# Side-chain replacements in a nanobody designed against a TsaA-like domain-containing protein

Target, a TsaA-like domain-containing protein: MEINPIGTAYKKESSDIMKIEIRQDYAEGLEGIDSLKEIVILYWMHELGKKERKKLKVHPRGDPTRPLAGVFTLRSPLRPNPIGVTKVRLVGREENSLFVEGLDAFDESPVVDIKKA

Starting nanobody, numbered sequentially along the chain: EVQLVESGGGLVQTGDSLRLSCAASGSSSILLIMAWFRQAPGKQRELVARVYLNGFTEYADFAKVRFTISRDTAKQTVYLQMSSLRPEDTAVYYCAVQDITDTYWGQGTQVTVSS

This is the structural model for those sequences.
Amino acid sequence: MEINPIGTAYKKESSDIMKIEIRQDYAEGLEGIDSLKEIVILYWMHELGKKERKKLKVHPRGDPTRPLAGVFTLRSPLRPNPIGVTKVRLVGREENSLFVEGLDAFDESPVVDIKKA
Amino acid sequence: EVQLVESGGGLVQTGDSLRLSCAASGSSSILLIMAWFRQAPGKQRELVARVYLNGFTEYADFAKVRFTISRDTAKQTVYLQMSSLRPEDTAVYYCAVQDITDTYWGQGTQVTVSS
Repeated sequence: MEINPIGTAYKKESSDIMKIEIRQDYAEGLEGIDSLKEIVILYWMHELGKKERKKLKVHPRGDPTRPLAGVFTLRSPLRPNPIGVTKVRLVGREENSLFVEGLDAFDESPVVDIKKA
Repeated sequence: EVQLVESGGGLVQTGDSLRLSCAASGSSSILLIMAWFRQAPGKQRELVARVYLNGFTEYADFAKVRFTISRDTAKQTVYLQMSSLRPEDTAVYYCAVQDITDTYWGQGTQVTVSS
């Protein structure tokens, strides 16, 4: 099973808007997207190492005073497949670039998929 | 550098209409959001309405019925059509535009609604 990134999310410092650049190979998938007010971005939280991804129980919010909880009951990036899922406002499009408001990804995060909200 | 020129403000009577205009020039980047804000004396600046590059709009609750925002992308101009004006709409109205990096503000245009 393979996951193919379709693009990359970029953030300028202090901006509330992120640019998602879609690879040319997937650009036809953007047809019709301009009519959508909101979309769901699936992105890879790529700053975790493989050892951190093997943990299945963590303290919520990293607070050691909280009892351990299973990672599938949480939104923690510490999980086997650190996929972020965020509903965003589509602000506009320029060629293969989408401009979105509300994406909580780090700069240069791989985008793995886009879905209708 | 982005320059904003606002126009259309003035003194009107309750019930009148006004159309504000704001033309942007000098942008090296695409303008993603264009908006109108207002500030009455002694109050904080508040959003009136904004329009996105893709045409979708958002309005403050007080503006939803009486005000309409629109943009002309070819002219890089944003408009605010204000109808059924009330004395509480008296404020300085500011144009704002946003690209991927920064937000730029106009100097403001006074709207005064007399009873």

All structures and binding outcomes described here come from computation, and none is an experimental measurement.

## 1. L32W/Y52M

L32W/Y52M gives a large predicted loss against the starting design, which remains the template (the best design so far). In CDR1, L32 rests on target I17 and F99. In CDR2, Y52 lies against target R89 and V91 and hydrogen-bonds to R89 and E101. The candidate has no reliable pose, so crowding by tryptophan cannot be separated from removal of the tyrosine.

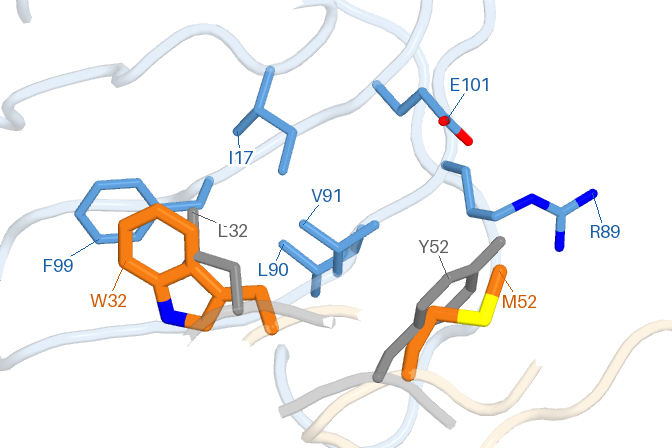
L32W/Y52M near target I17, R89, V91, F99 and E101, with old side chains gray, new ones orange and target residues blue. Here and below, any dashes link polar atoms that lie close in one sampled model; only those that persist from model to model count as bonds in the text.

## 2. Q98F/I100L

With Q98F/I100L in CDR3, the modelled interface deteriorates sharply. Both original residues contact target I17, and I100 also meets F99 and forms a backbone hydrogen bond to S15. An aromatic ring at 98 might not fit beside I17, but the candidate's placement is too uncertain to implicate either replacement.

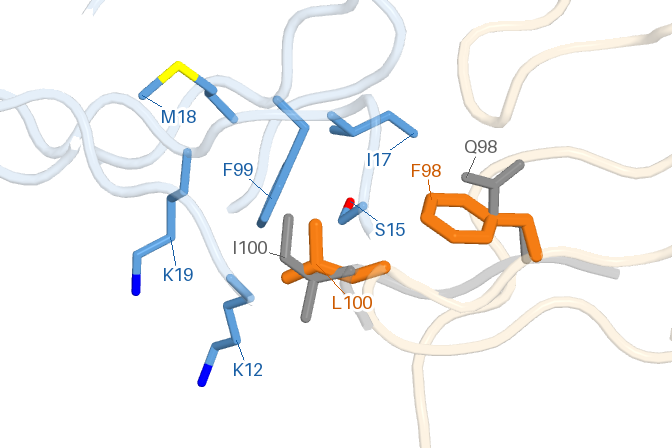
Q98F/I100L with target K12, S15, I17, K19 and F99.

## 3. I33F/I100L

I33F/I100L ranks far worse than the template. Like I100, the CDR1 residue I33 sits against target I17, where phenylalanine may be too bulky. No dependable pose emerges. I100L is shared with candidate 2, but neither candidate tests it alone.

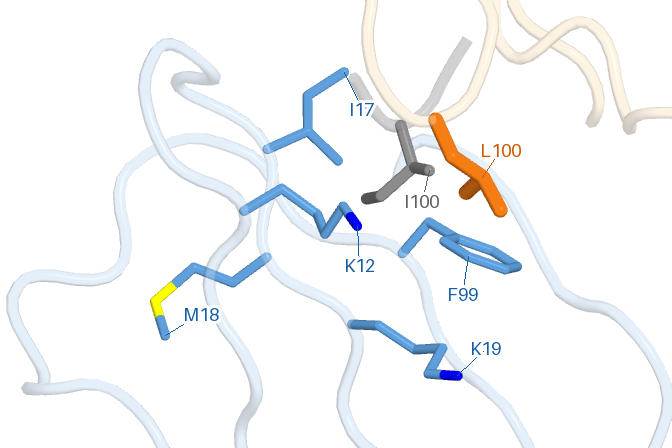
I100L among target K12, I17, M18, K19 and F99.

## 4. I33A/L53F

I33A/L53F is predicted to weaken binding. Alanine removes most of the side chain that meets target I17. Phenylalanine enlarges a CDR2 residue that lies against target G92 and hydrogen-bonds, backbone to backbone, with V91. Either change could spoil the fit, and the candidate has no trustworthy pose to distinguish them.

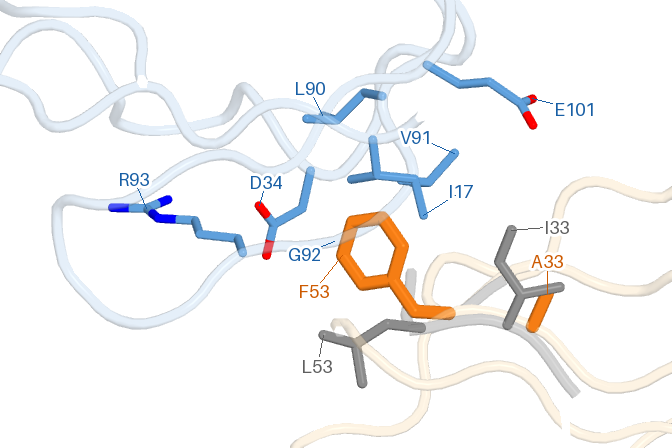
I33A/L53F beside target I17, V91 and G92.

## 5. F56N/I100M

The modelled interface improves with F56N/I100M, and this candidate becomes the template. In CDR2, F56 covers target S35, L36 and K37, whereas the smaller, polar N56 retains only K37. In CDR3, M100 keeps target I17 and F99 and extends to K12, M18 and K19. Flexible methionine plausibly suits the nonpolar stems of these lysines, although the gain belongs to the pair of replacements.

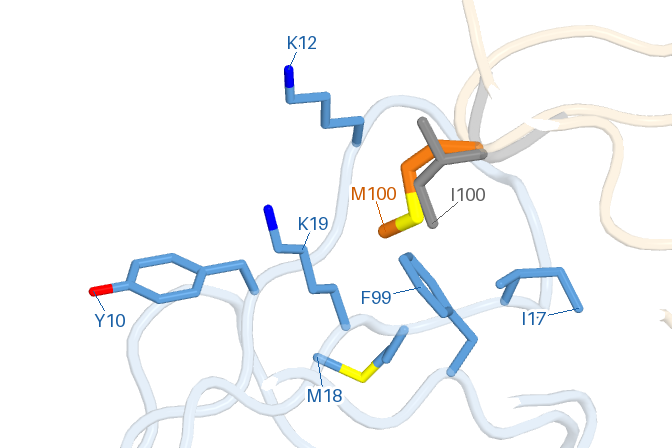
I100M surrounded by target Y10, K12, I17, M18, K19 and F99.

## 6. I30R/N54F

I30R/N54F is predicted to be very harmful. I30 in CDR1 only grazes target E94 and F99. N54 in CDR2 fits against target V91 and G92, hydrogen-bonding to the L90 backbone and pairing its own backbone with V91. Phenylalanine cannot supply a side-chain hydrogen bond, a possible cause of the loss, but no clear pose is found and arginine may also contribute.

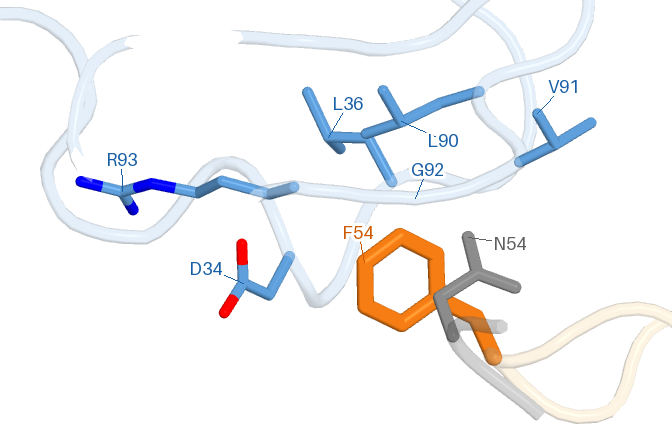
N54F near target D34, L36, L90, V91 and G92.

## 7. Y52L

Y52L alone yields a predicted gain and is carried forward. Leucine gives up the tyrosine's hydrogen bonds to target R89 and E101 but still lies against R89 and V91, and the neighbouring binder residue L53 now packs against V91 too. A compact hydrophobic side chain may let CDR2 settle more closely on this strand, outweighing the lost polar contacts.

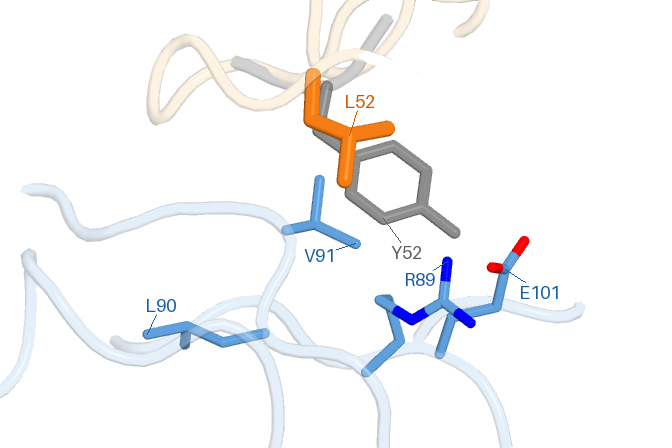
Y52L facing target R89, L90, V91 and E101.

## 8. E58D/D102G

E58D/D102G ranks better and becomes the new template. In CDR2, the shorter D58 preserves the salt bridge to target R89, while position 102 in CDR3 has no persistent target contact before or after. Binder L53 gains target F99, but I33 loosens from I17, N56 loosens from K37, and the M100 backbone lacks a hydrogen bond to S15. These contacts do not readily explain the gain.

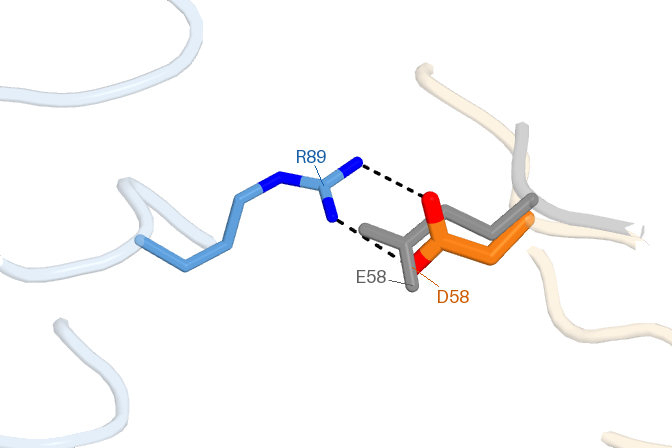
E58D next to target R89.

## 9. M100L/T101Q

M100L/T101Q leaves the ranking essentially unchanged and is not adopted. Leucine contacts target K19 and F99, as methionine does in this template, and adds a backbone hydrogen bond to S15. Its CDR3 neighbour at 101 keeps a backbone hydrogen bond to target S14, and binder Q98 regains I17. Similar hydrophobic coverage probably accounts for the similar result.

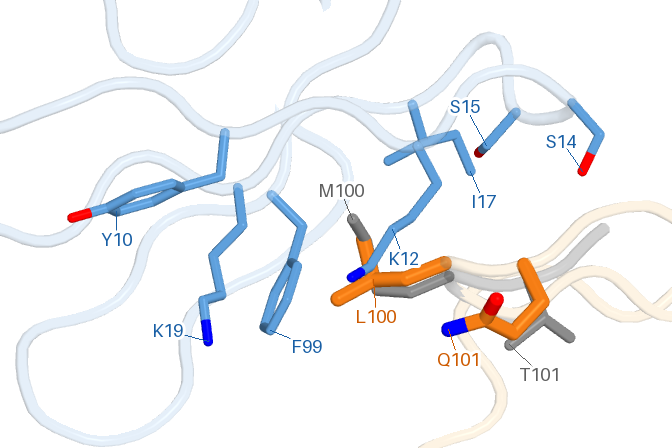
M100L/T101Q with target K12, S14, S15, I17, K19 and F99.

## 10. Q98T/M100L

Q98T/M100L is predicted to be harmless, with no advantage that would displace the template. The shorter threonine loses the hydrogen bond from Q98 to target D16 and only brushes I17, while L100 repeats its contacts from candidate 9. The D16 bond thus seems dispensable here. Tolerance of L100 also casts suspicion on the phenylalanines in candidates 2 and 3, although their template differs.

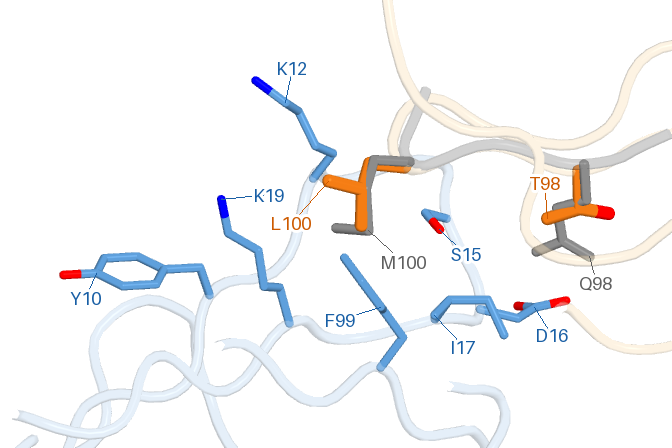
Q98T/M100L with target S15, D16, I17, K19 and F99.

## 11. N56D/T101Q

N56D/T101Q brings neither a predicted gain nor a loss, so the template stays. N56 makes only marginal contact with target K37 and R89, whereas D56 forms a salt bridge to R89. Q101 keeps the backbone bond to target S14, and binder M100 gains I17. The added charge pair may contribute little because binder D58 already engages R89.

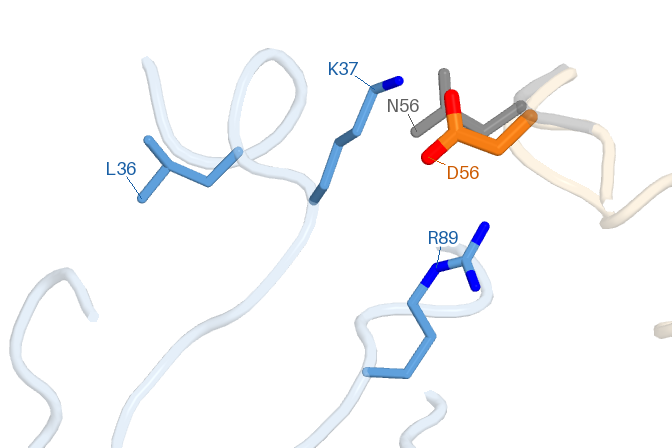
N56D near target L36, K37 and R89.

## 12. L52D/D58S

A large predicted loss follows L52D/D58S. Aspartate puts a charge where leucine covers target V91 and R89, and serine removes the acid that pairs with R89. Moving the negative charge to 52 apparently does not compensate, though without a credible pose the two effects remain unresolved.

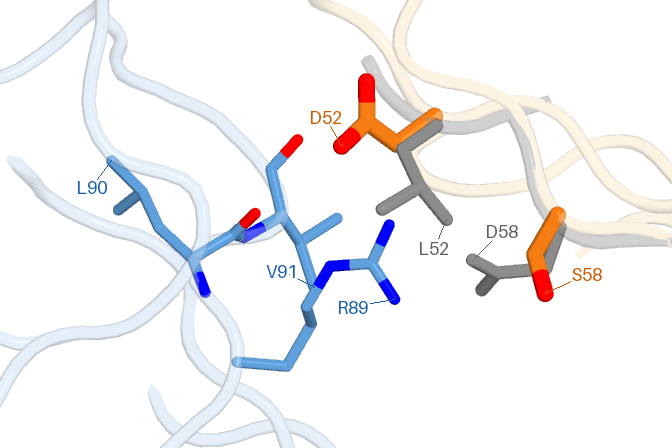
L52D/D58S laid onto the earlier design's pose, beside target R89, L90 and V91.

## 13. T101Q

On its own, T101Q ranks level with the template and is not retained. The hydrogen bond to target S14 persists, as expected for a contact made by the backbone, and binder M100 gains I17. This neutrality suggests that M100L and N56D are also close to neutral in candidates 9 and 11.

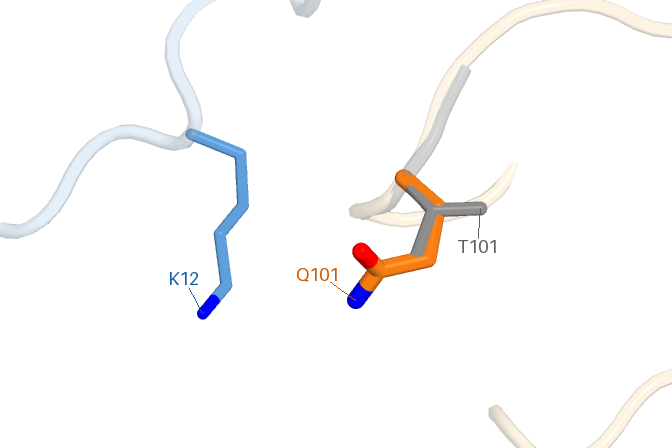
T101Q near target K12.

## 14. L53I/M100Q

L53I/M100Q is predicted to be harmful. I53 still touches target V91 but loses the backbone pairing with it, along with the G92 and F99 contacts. The polar Q100 trades target F99 for K12, keeps K19 and forms a backbone bond to S15. Binder N54 also loses G92, and Q98 exchanges its D16 bond for contact with I17. Branching near the backbone at 53 may disturb the strand pairing, and reduced coverage of F99 may matter too.

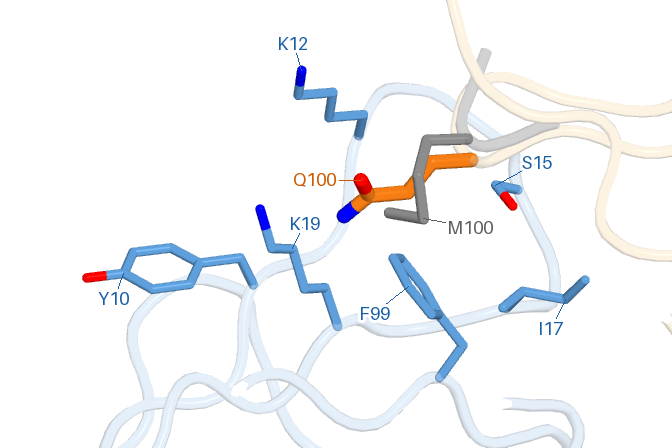
M100Q among target K12, S15, I17, K19 and F99.

## 15. I33L/N54Y

The modelled interface deteriorates greatly with I33L/N54Y, which has no well-defined pose. I33 only skims target I17, V91 and E101 in this template, whereas N54 bonds to the backbone of L90 and V91. As in candidate 6, a ring at 54 is the likelier cause, though it is again not isolated.

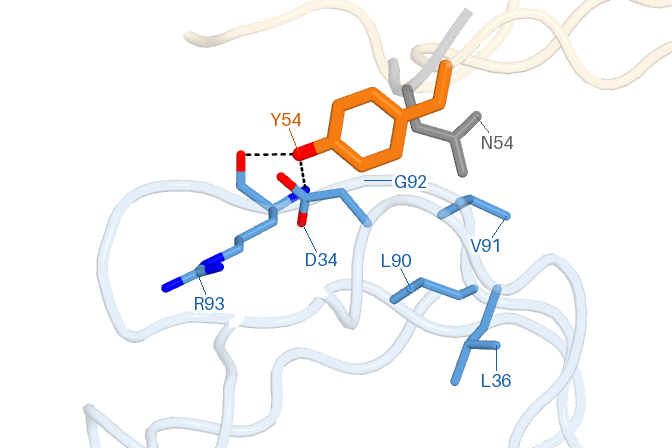
N54Y near target D34, L36, L90, V91 and G92.

## 16. I33V/L52Y

I33V/L52Y ranks much worse. V33 makes only faint contact with target I17, and Y52 restores the hydrogen bonds to R89 and E101 while still covering V91. Binder N56 and Q98 regain target K37 and I17, respectively, but L53 loses F99. Binder R50 in CDR2 leaves the like-charged R89 and loses its salt bridge to E101. Tyrosine may displace its neighbours, consistent with candidate 7, although valine could share responsibility.

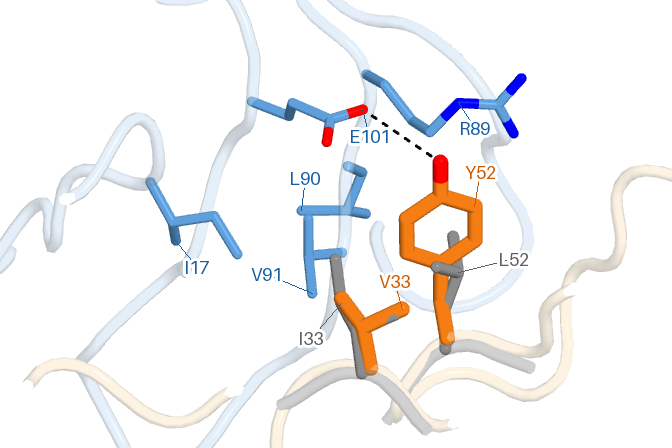
I33V/L52Y with target I17, R89, V91 and E101.

## 17. R50Y/L52I

R50Y/L52I is predicted to weaken binding substantially. Tyrosine removes a positive charge near target R89, but also the salt bridge to E101, and isoleucine reshapes the side chain facing R89 and V91. The pose is unreliable, so the importance of the salt bridge remains an inference.

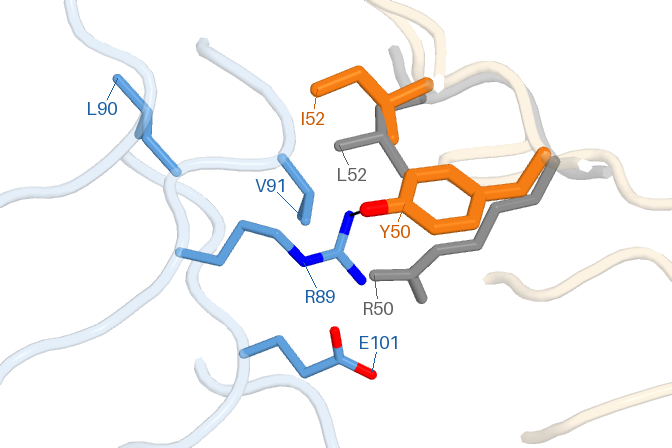
R50Y/L52I beside target R89, L90, V91 and E101.

## 18. L53R/N54R

L53R/N54R produces a large predicted loss. R53 forms a salt bridge with target E94, and R54 hydrogen-bonds to the backbone of D34, L36 and L90 while still lying against V91 and G92. Binder I30, I33 and M100 also gain contacts. However, neither arginine keeps the backbone pairing with V91, position 53 loses its hydrophobic packing, and binder L52 leaves R89. The new interactions seem a poor substitute for a close fit along the strand.

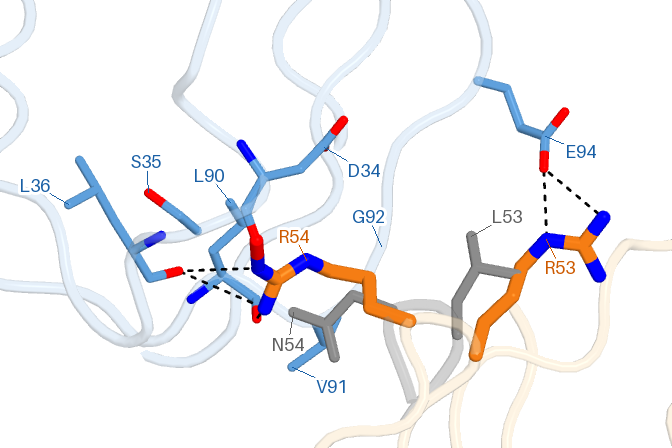
L53R/N54R with target D34, L36, L90, V91, G92 and E94.

## 19. N54I/D58S

With N54I/D58S, the candidate ranks far below the template. Isoleucine lacks the amide that can bond to the target L90 backbone, and serine cannot form the salt bridge to R89. No convincing pose is obtained, and either change could be responsible.

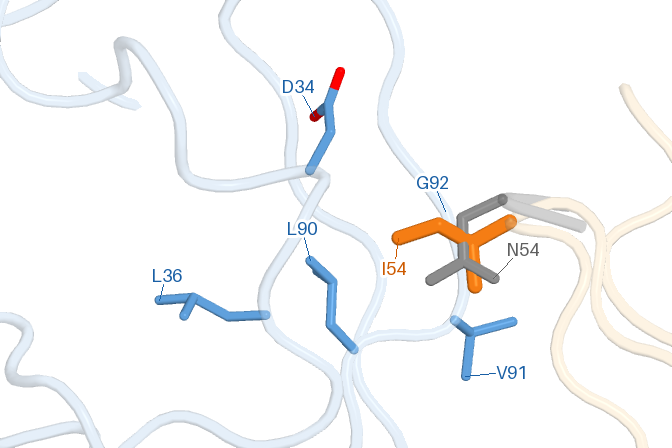
N54I near target D34, L36, L90, V91 and G92.

## What the predictions favor against this target

The best design is candidate 8, which carries Y52L/F56N/E58D/I100M/D102G. It ranks far better than the start, and its modelled interface is of moderate confidence.

Final nanobody: EVQLVESGGGLVQTGDSLRLSCAASGSSSILLIMAWFRQAPGKQRELVARVLLNGNTDYADFAKVRFTISRDTAKQTVYLQMSSLRPEDTAVYYCAVQDMTGTYWGQGTQVTVSS

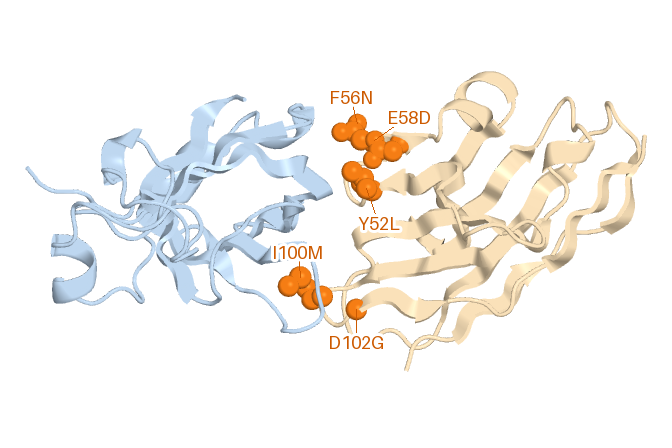
The whole final complex, with the target pale blue, the binder pale orange and side chains that differ from the start as orange spheres.

The predictions favor close packing of CDR2 along the target strand from R89 to G92. Binder L53 and N54 pair with the V91 backbone, and N54 also bonds to L90. Leucine is preferred to tyrosine at 52, the only improvement traced to a single replacement. An acid at 58 and arginine at 50 complement target R89 and E101, respectively.

The target patch around I17, K19 and F99 appears to suit moderately sized hydrophobic side chains: leucine at binder position 32 and methionine or leucine at 100. Binder positions 56, 98 and 101 tolerate the polar alternatives tested.

The models disfavor candidates with new aromatic rings at 32, 33, 53, 54 or 98, and those that replace R50, L53 or N54 or remove the acid at 58. These warnings all rest on paired replacements. Extra salt bridges and hydrogen bonds bring no dependable predicted gain, especially when they cost the backbone pairing with target V91.